Our target was a nucleotidyltransferase domain-containing protein from Lachnospiraceae, or possibly one domain of it. The site on it spanned helices, strands and loops, mixing aromatic side chains with charged ones.

Here is the target sequence: MNEINELLTKYIEEIKNIYGSNLAKIILFGSYARGDNKQGSDIDIMILVNISDDEAKEYQKELFNETYDFNMDNDVEINPMTHSRDLFEKWVNNYPFFYNIQKEGVVLYAA

And here is the starting design, an 87-residue minibinder: MKYMSPEGTKELVAQFAEAAKKLIEAYEELVKDPENEEADKRAEEAEKILDKILSIFDGYEEKSEFAGFLQFLLMKILLKFKRLINQ

Co-folded model of the target and the binder:
């Protein structure tokens, strides 16, 4: 648990470097957030940003490249996704995937 | 058109699944032989189909959860297999 927290702290700094002031929140979800993860489990990350989903697409290649390097260097399987915070909050109570992330998720960073 | 029917959504998700399957099959060949130009072409073609399907969902705000989930699945495939191919 402490090692994964230190790892995620390093990853969060990479995400801050990518999105800058557009970064609103980072949420851990999936098995690691529930506490039922196993060795080799994916680390699922939701990145909420203060720009639209369309504008966020411009960062997707950089997000992929930085995550690929991080996963390779640290032998982990972090899988990120990015959504507009406004869109997520608008639909969170109507869409099961968003609802489960809000229900189970652990906030790792909030601006 | 700003609305996608449940039937249209199911059809696009099925097409996404089929293209994703082809991408994975091509990547499995590339894991075995990273120099396989034919498999590399098939992977590239499958990625183009997946990107096109995702772009269709982008026109429908009420489908943003689907678009996000499908993009997340594609990201998982790419991160996993690009690492395996380059090992």
């Amino acid at each position: 648990m402490n090692e994964i927290n230190e790892l995620l702290t390093k990853y969060i700094e990479e995400i801050k470097n990518i999105y800058g002031s557009n970064l609103a929140k980072i949420i851990l979800f999936g098995s690691y957030a529930r506490g039922d993860n196993k060795q080799g489990s994916d680390i699922d990350i939701m990145i909420l940003v203060n720009i639209s989903d369309d504008e966020a697409k411009e960062y997707q290649k950089e997000l992929f490249n930085e995550t690929y390097d991080f996963n390779m260097d640290n032998d982990v399987e972090i899988n990120p996704m990015t959504h507009s915070r406004d869109l997520f909050e608008k639909w969170v109570n109507n869409y099961p995937f968003f609802y489960n992330i809000q229900k189970e998720g652990v906030v790792l960073y909030a601006a | 058109m700003k609305y996608m029917s449940p039937e249209g959504t199911k059809e696009l998700v099925a097409q996404f699944a089929e293209a994703a399957k082809k991408l994975i099959e091509a990547y499995e060949e590339l894991v075995k032989d990273p120099e396989n130009e034919e498999a590399d072409k098939r992977a590239e073609e499958a990625e183009k189909i997946l990107d096109k399907i995702l772009s269709i969902f982008d026109g429908y705000e009420e489908k943003s959860e689907f678009a996000g989930f499908l993009q997340f699945l594609l990201m998982k495939i790419l991160l996993k297999f690009k690492r395996l191919i380059n090992q």

The binder met the target mainly through its third helix, which ran from the target's L87 and K90, past F97 and M81, to F64 and Y68. Every structure and binding effect you will meet here was computed, and none was measured. Each trial mutated the best design so far, which I'll call the baseline.

## Trial 1: K82L

Per the model, K82L probably left recognition of the target intact. Late in the binder's third helix, lysine had only grazed the target's F64 and Y68. Leucine settled against F64, but this hydrophobic contact brought no evident benefit, so the baseline stood.

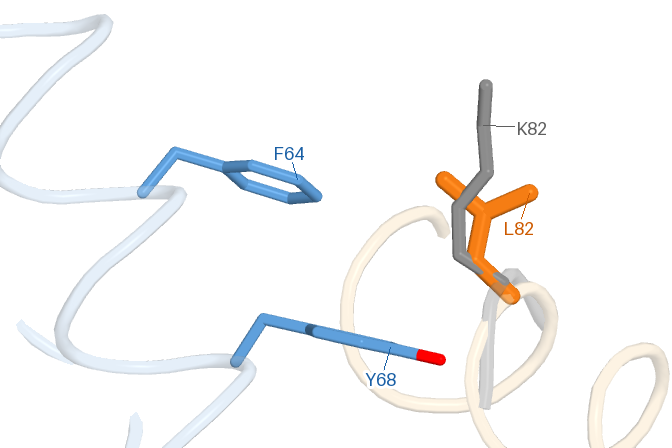
K82L beside target F64 and Y68, with the old side chain gray, the new one orange and target residues blue. Here and below, any dashes link polar atoms that lie close in one sampled model; a bond that most other predictions lack is treated as absent in the text.

## Trial 2: N86W

With N86W, the binder's predicted affinity fell sharply. Asparagine, at the end of the same helix, had hydrogen-bonded to the target's Y68. The variant could not be placed reliably, so we can only suspect that a bulky ring was a poor substitute for a small amide.

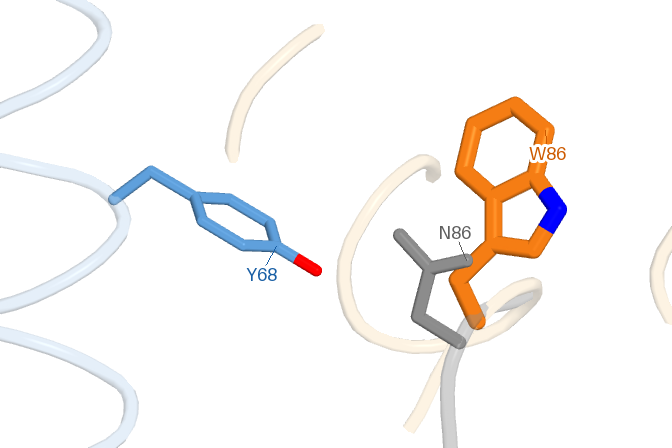
N86W beside target Y68.

## Trial 3: F72Y/K82R

Variant F72Y/K82R behaved in the model much like the baseline, and was not kept. In mid-helix, the binder's F72 had nestled among target F29, D44, N79, P80 and M81. Tyrosine retained M81 and hydrogen-bonded to D44, which lost its salt bridge to binder K76. The binder's R82 leaned on target F64, and its M75 reached target L63. Gains and losses may have cancelled.

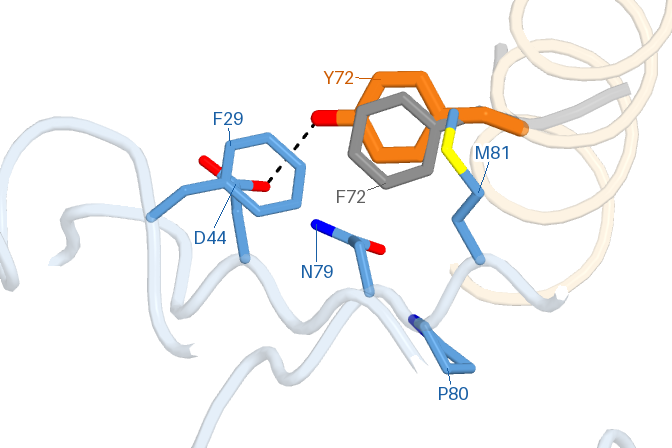
F72Y among target F29, D44, N79, P80 and M81.

## Trial 4: D58R

The D58R variant looked like a far better binder in the predictions, and became the baseline. Aspartate, in the binder's second helix, had formed a salt bridge with target K57. Arginine lay against target D53, despite the like charge of K57 nearby, while binder M1 and E61 gained contact with target W91. Why might giving up a salt bridge help? With D53 and D54, this target patch plausibly repelled another acid.

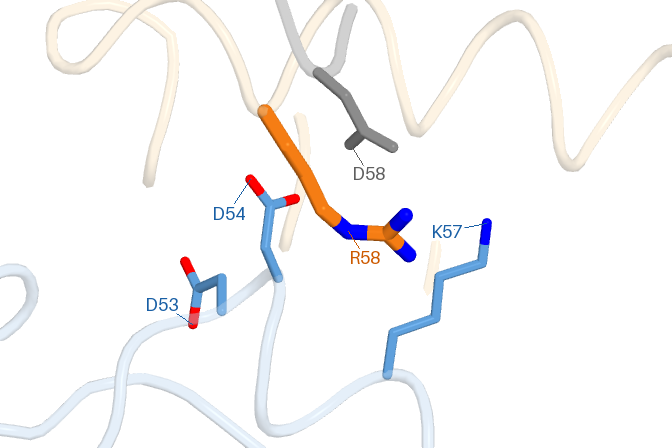
D58R near target D53, D54 and K57.

## Trial 5: E61M

As a result of E61M, much predicted affinity was lost. At the start of the third helix, glutamate had touched target L87 and W91, with a salt bridge to K90 and a backbone hydrogen bond to W91. Methionine kept only the packing against W91, and binder M1 and E62 lost theirs. The charge pair probably helped anchor this end.

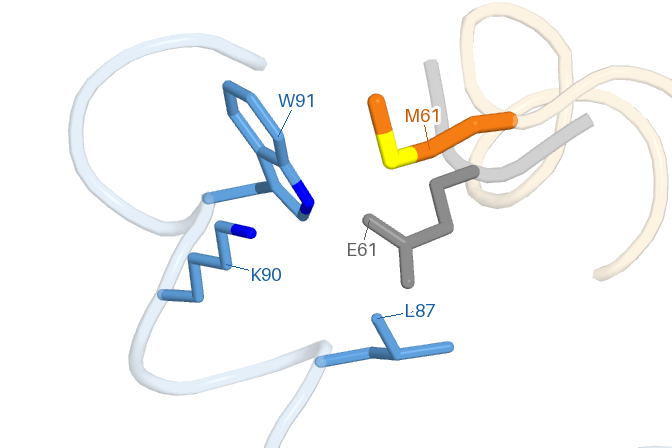
E61M beside target L87, K90 and W91.

## Trial 6: G68A

Per the model, G68A probably enhanced recognition of the target, and it joined the baseline. Glycine had scarcely reached target M81 and H83, whereas alanine rested on H83 and F98. Nearby, binder F69 gained target F98, and binder E65 traded target F97 for W91. The added methyl may have filled a small gap, and alanine also generally stabilizes a helix better than glycine.

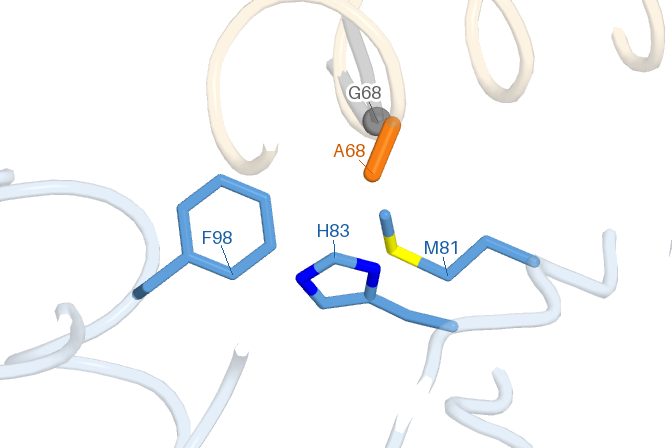
G68A near target M81, H83 and F98.

## Trial 7: R58E

With R58E, computed affinity dropped steeply. In this baseline, arginine had formed a salt bridge with target D54 and touched D53. Glutamate paired with target K57 instead, and binder M1 and E65 came away from target W91. Both acids had now fared poorly here, supporting the idea that the patch disfavored negative charge.

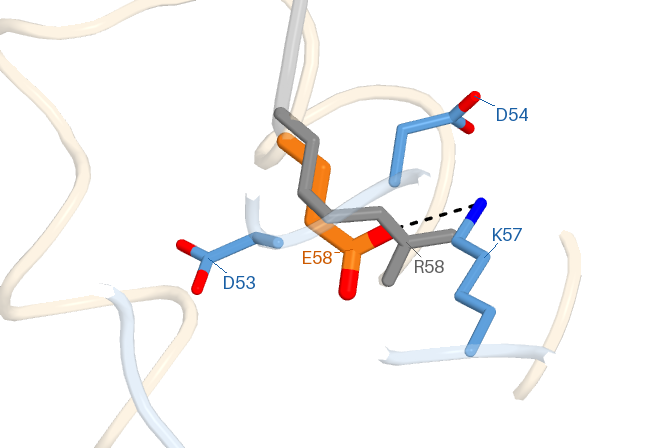
R58E near target D53, D54 and K57.

## Trial 8: E61R/M75I

Variant E61R/M75I behaved as a severely compromised binder in the model. The binder's E61 had paired with target K90, and its M75 had lain against target L63, F64 and P80. No trustworthy arrangement emerged for the variant. Arginine might have repelled K90, but this trial alone could not divide the blame.

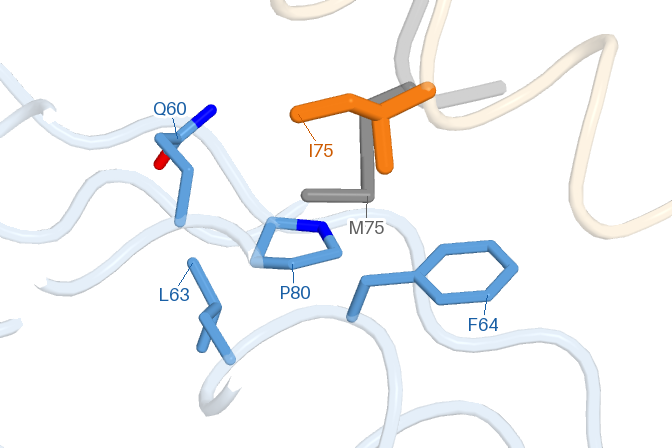
M75I, with the variant laid onto the earlier design's pose, near target Q60, L63, F64 and P80.

## Trial 9: E65D

The E65D variant looked like a worse binder than the baseline in the predictions. Glutamate had hydrogen-bonded to target H83 and lain among H83, W91, Y95 and F98. The shorter aspartate bonded to the backbone of target F97 and F98 but lost H83 and W91, and binder F69 lost target F98. The new bonds apparently did not make up the difference.

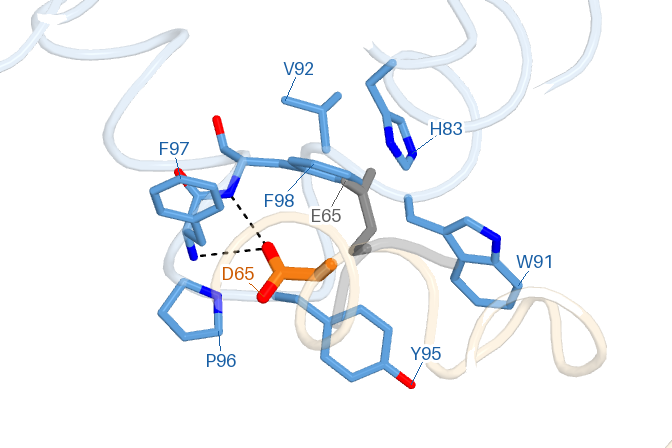
E65D among target H83, W91, Y95, F97 and F98.

## Trial 10: F72K

F72K cost a great deal of predicted affinity. Phenylalanine had occupied the middle of the site, against target F29, D44, N79, P80, M81 and F97. The lysine variant's placement was uncertain. Since tyrosine had been tolerated, the likely problem was exchanging a broad aromatic face for a flexible, charged chain.

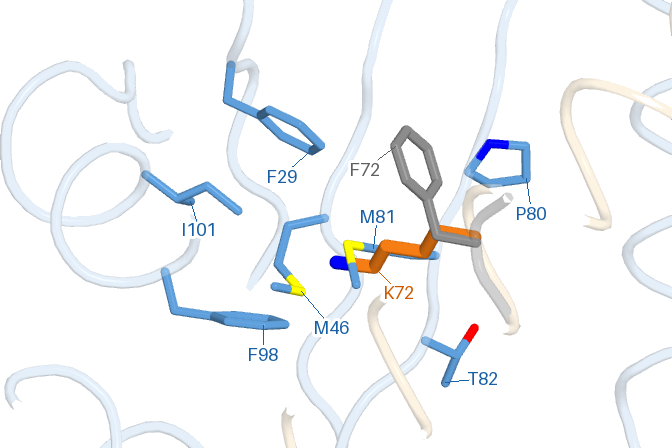
F72K, with the variant laid onto the earlier design's pose, near target F29, P80, M81 and F98.

## Trial 11: M75I

Per the model, M75I alone probably impaired recognition severely. Methionine had stretched to target L63, F64 and P80, but isoleucine held no consistent contact. Along the helix, binder S64, A68 and Q71 lost target L87, F98 and Q60, respectively. A shorter chain branching next to the backbone presumably could not follow methionine's path.

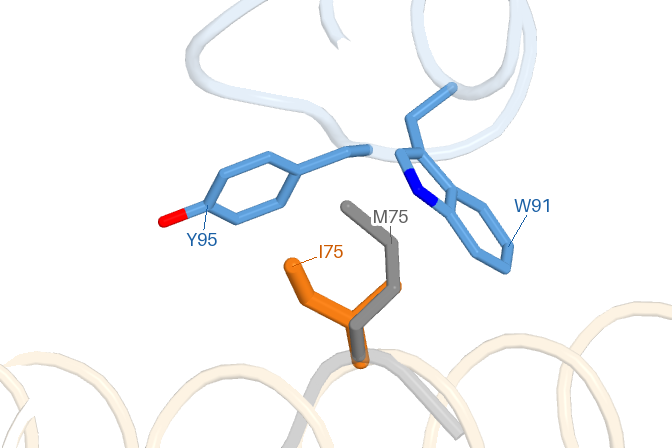
M75I, with the old binder laid onto the new pose and target W91 and Y95 drawn.

## Trial 12: E61F

With E61F, modelled affinity fell a long way. Like methionine, phenylalanine touched target W91 but gave up glutamate's contacts with L87 and K90. Again, binder M1 and E62 lost W91. Hydrophobic bulk seemed unable to replace the acid.

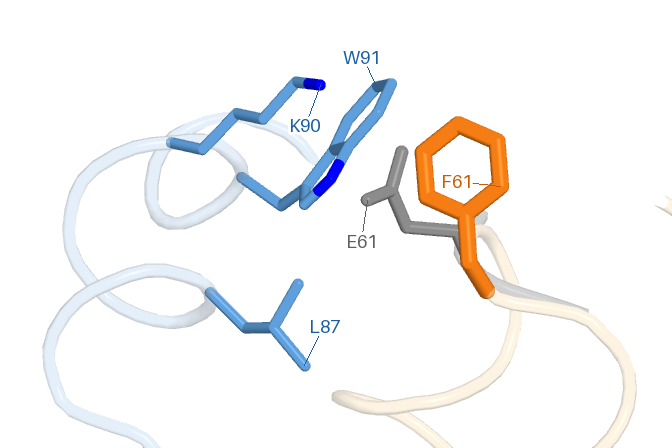
E61F beside target L87, K90 and W91.

## Trial 13: L79V

Variant L79V behaved as a much weaker binder in the predictions. Leucine had fitted against F64, T67 and Y68 on a target helix, while valine merely brushed target N71, E77, I78 and N79. Even the distant salt bridge between binder R58 and target D54 disappeared. Valine was probably too short for this hydrophobic patch.

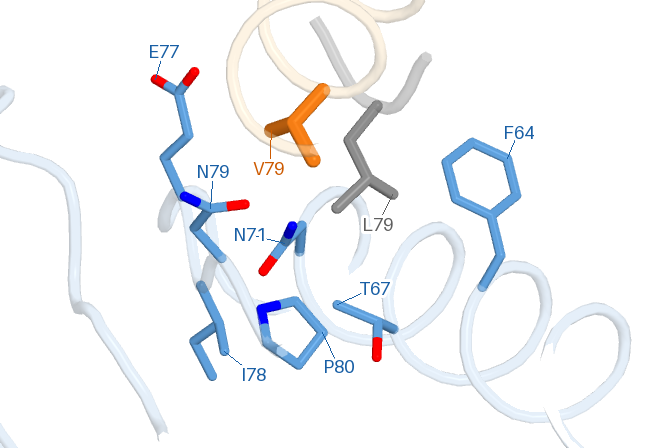
L79V near target F64, T67, N71, E77, I78 and N79.

## Trial 14: E65P/L78G

The E65P/L78G variant looked like a better binder in the model, and both mutations entered the baseline. Proline lost glutamate's hydrogen bond to target H83 but stayed against H83, W91, Y95 and F98. Glycine gave up most of leucine's contact with target F64, while binder S64 left target L87 and hydrogen-bonded to D53. Proline is often tolerated near a helix's start, and its nonpolar ring may have suited these aromatic neighbors, but neither mutation was tested alone.

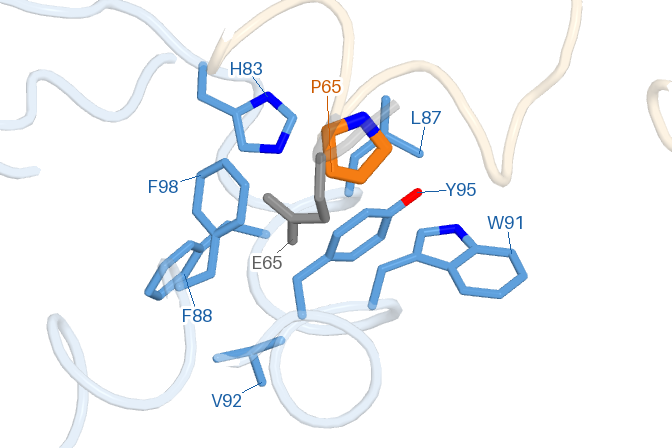
E65P among target H83, W91, Y95 and F98.

## Trial 15: F69L/L79I

As a result of F69L/L79I, predicted affinity was neither appreciably gained nor lost, and the baseline stood. Binder L69 kept target F97 but lost F98, and binder I79 kept target F64 and T67 but lost Y68. The binder's K76 gained a salt bridge to target D44. Unlike valine, isoleucine apparently had enough reach.

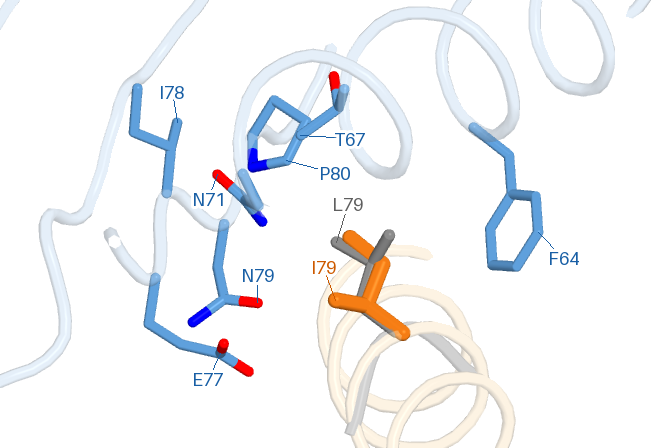
L79I near target F64, T67, N71 and P80.

## Trial 16: R58M/R83Y

Per the model, R58M/R83Y probably left recognition about the same, and the pair was not carried forward. Methionine still touched target D53, D54 and K57, without the salt bridge. Tyrosine kept target M72 but lost arginine's bonds to D75 and the V76 backbone. New polar contacts from binder D51 and S55 to the target patch around K57 may have compensated. This suggested that avoiding an acid at binder position 58 mattered more than supplying a positive charge.

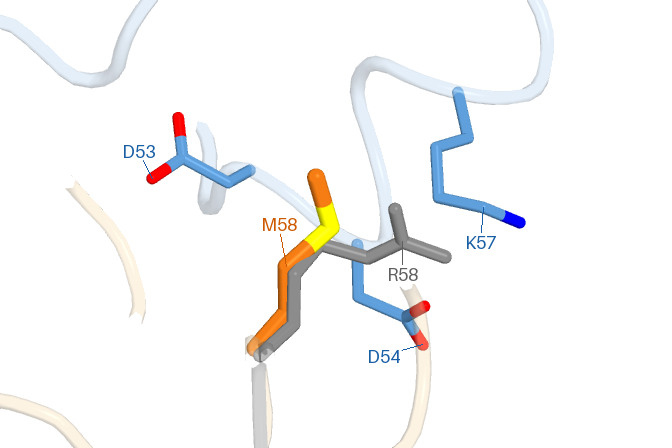
R58M near target D53, D54 and K57.

## Trial 17: L79Y

With L79Y, predicted affinity fell. Tyrosine kept leucine's contacts with target F64, T67 and Y68 and added P80, while binder M75 lost P80 and binder R58 stopped packing against target D54. The larger ring may have crowded M75, although the contacts alone did not settle the cause.

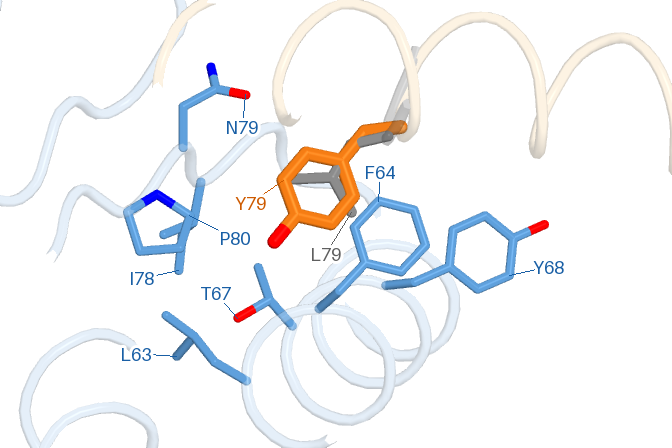
L79Y among target F64, T67, Y68 and P80.

## The best design and what the predictions favored

The top-ranked variant carried D58R/E65P/G68A/L78G. It was predicted to bind far better than the start, with a confidently modelled interface.

Here is its sequence: MKYMSPEGTKELVAQFAEAAKKLIEAYEELVKDPENEEADKRAEEAEKILDKILSIFRGYEEKSPFAAFLQFLLMKIGLKFKRLINQ

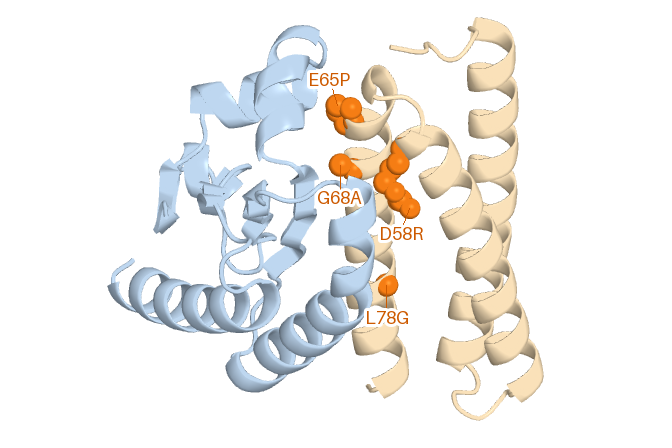
The whole final complex, with the target pale blue, the binder pale orange and side chains that differ from the start as orange spheres.

So what did this target want from a binder? The predictions favored a helix with a closely fitted hydrophobic face. That meant an aromatic ring at binder position 72 against target M81, a long, flexible methionine at 75, and a leucine-sized chain at 79, both against target F64. Alanine was preferred to glycine at 68. Proline at 65 sat well among the target's aromatics, though it was tested only with glycine at 78.

Around that face, the predictions favored glutamate at binder position 61, facing target K90, and a non-acidic residue at 58, either arginine or possibly methionine. Asparagine at 86 was preferred to tryptophan, while 69, 82 and 83 appeared more forgiving. The binder changes they disfavored were an acid at 58, loss of the acid at 61, aspartate at 65, lysine at 72, isoleucine at 75, and a side chain as small as valine or as large as tyrosine at 79.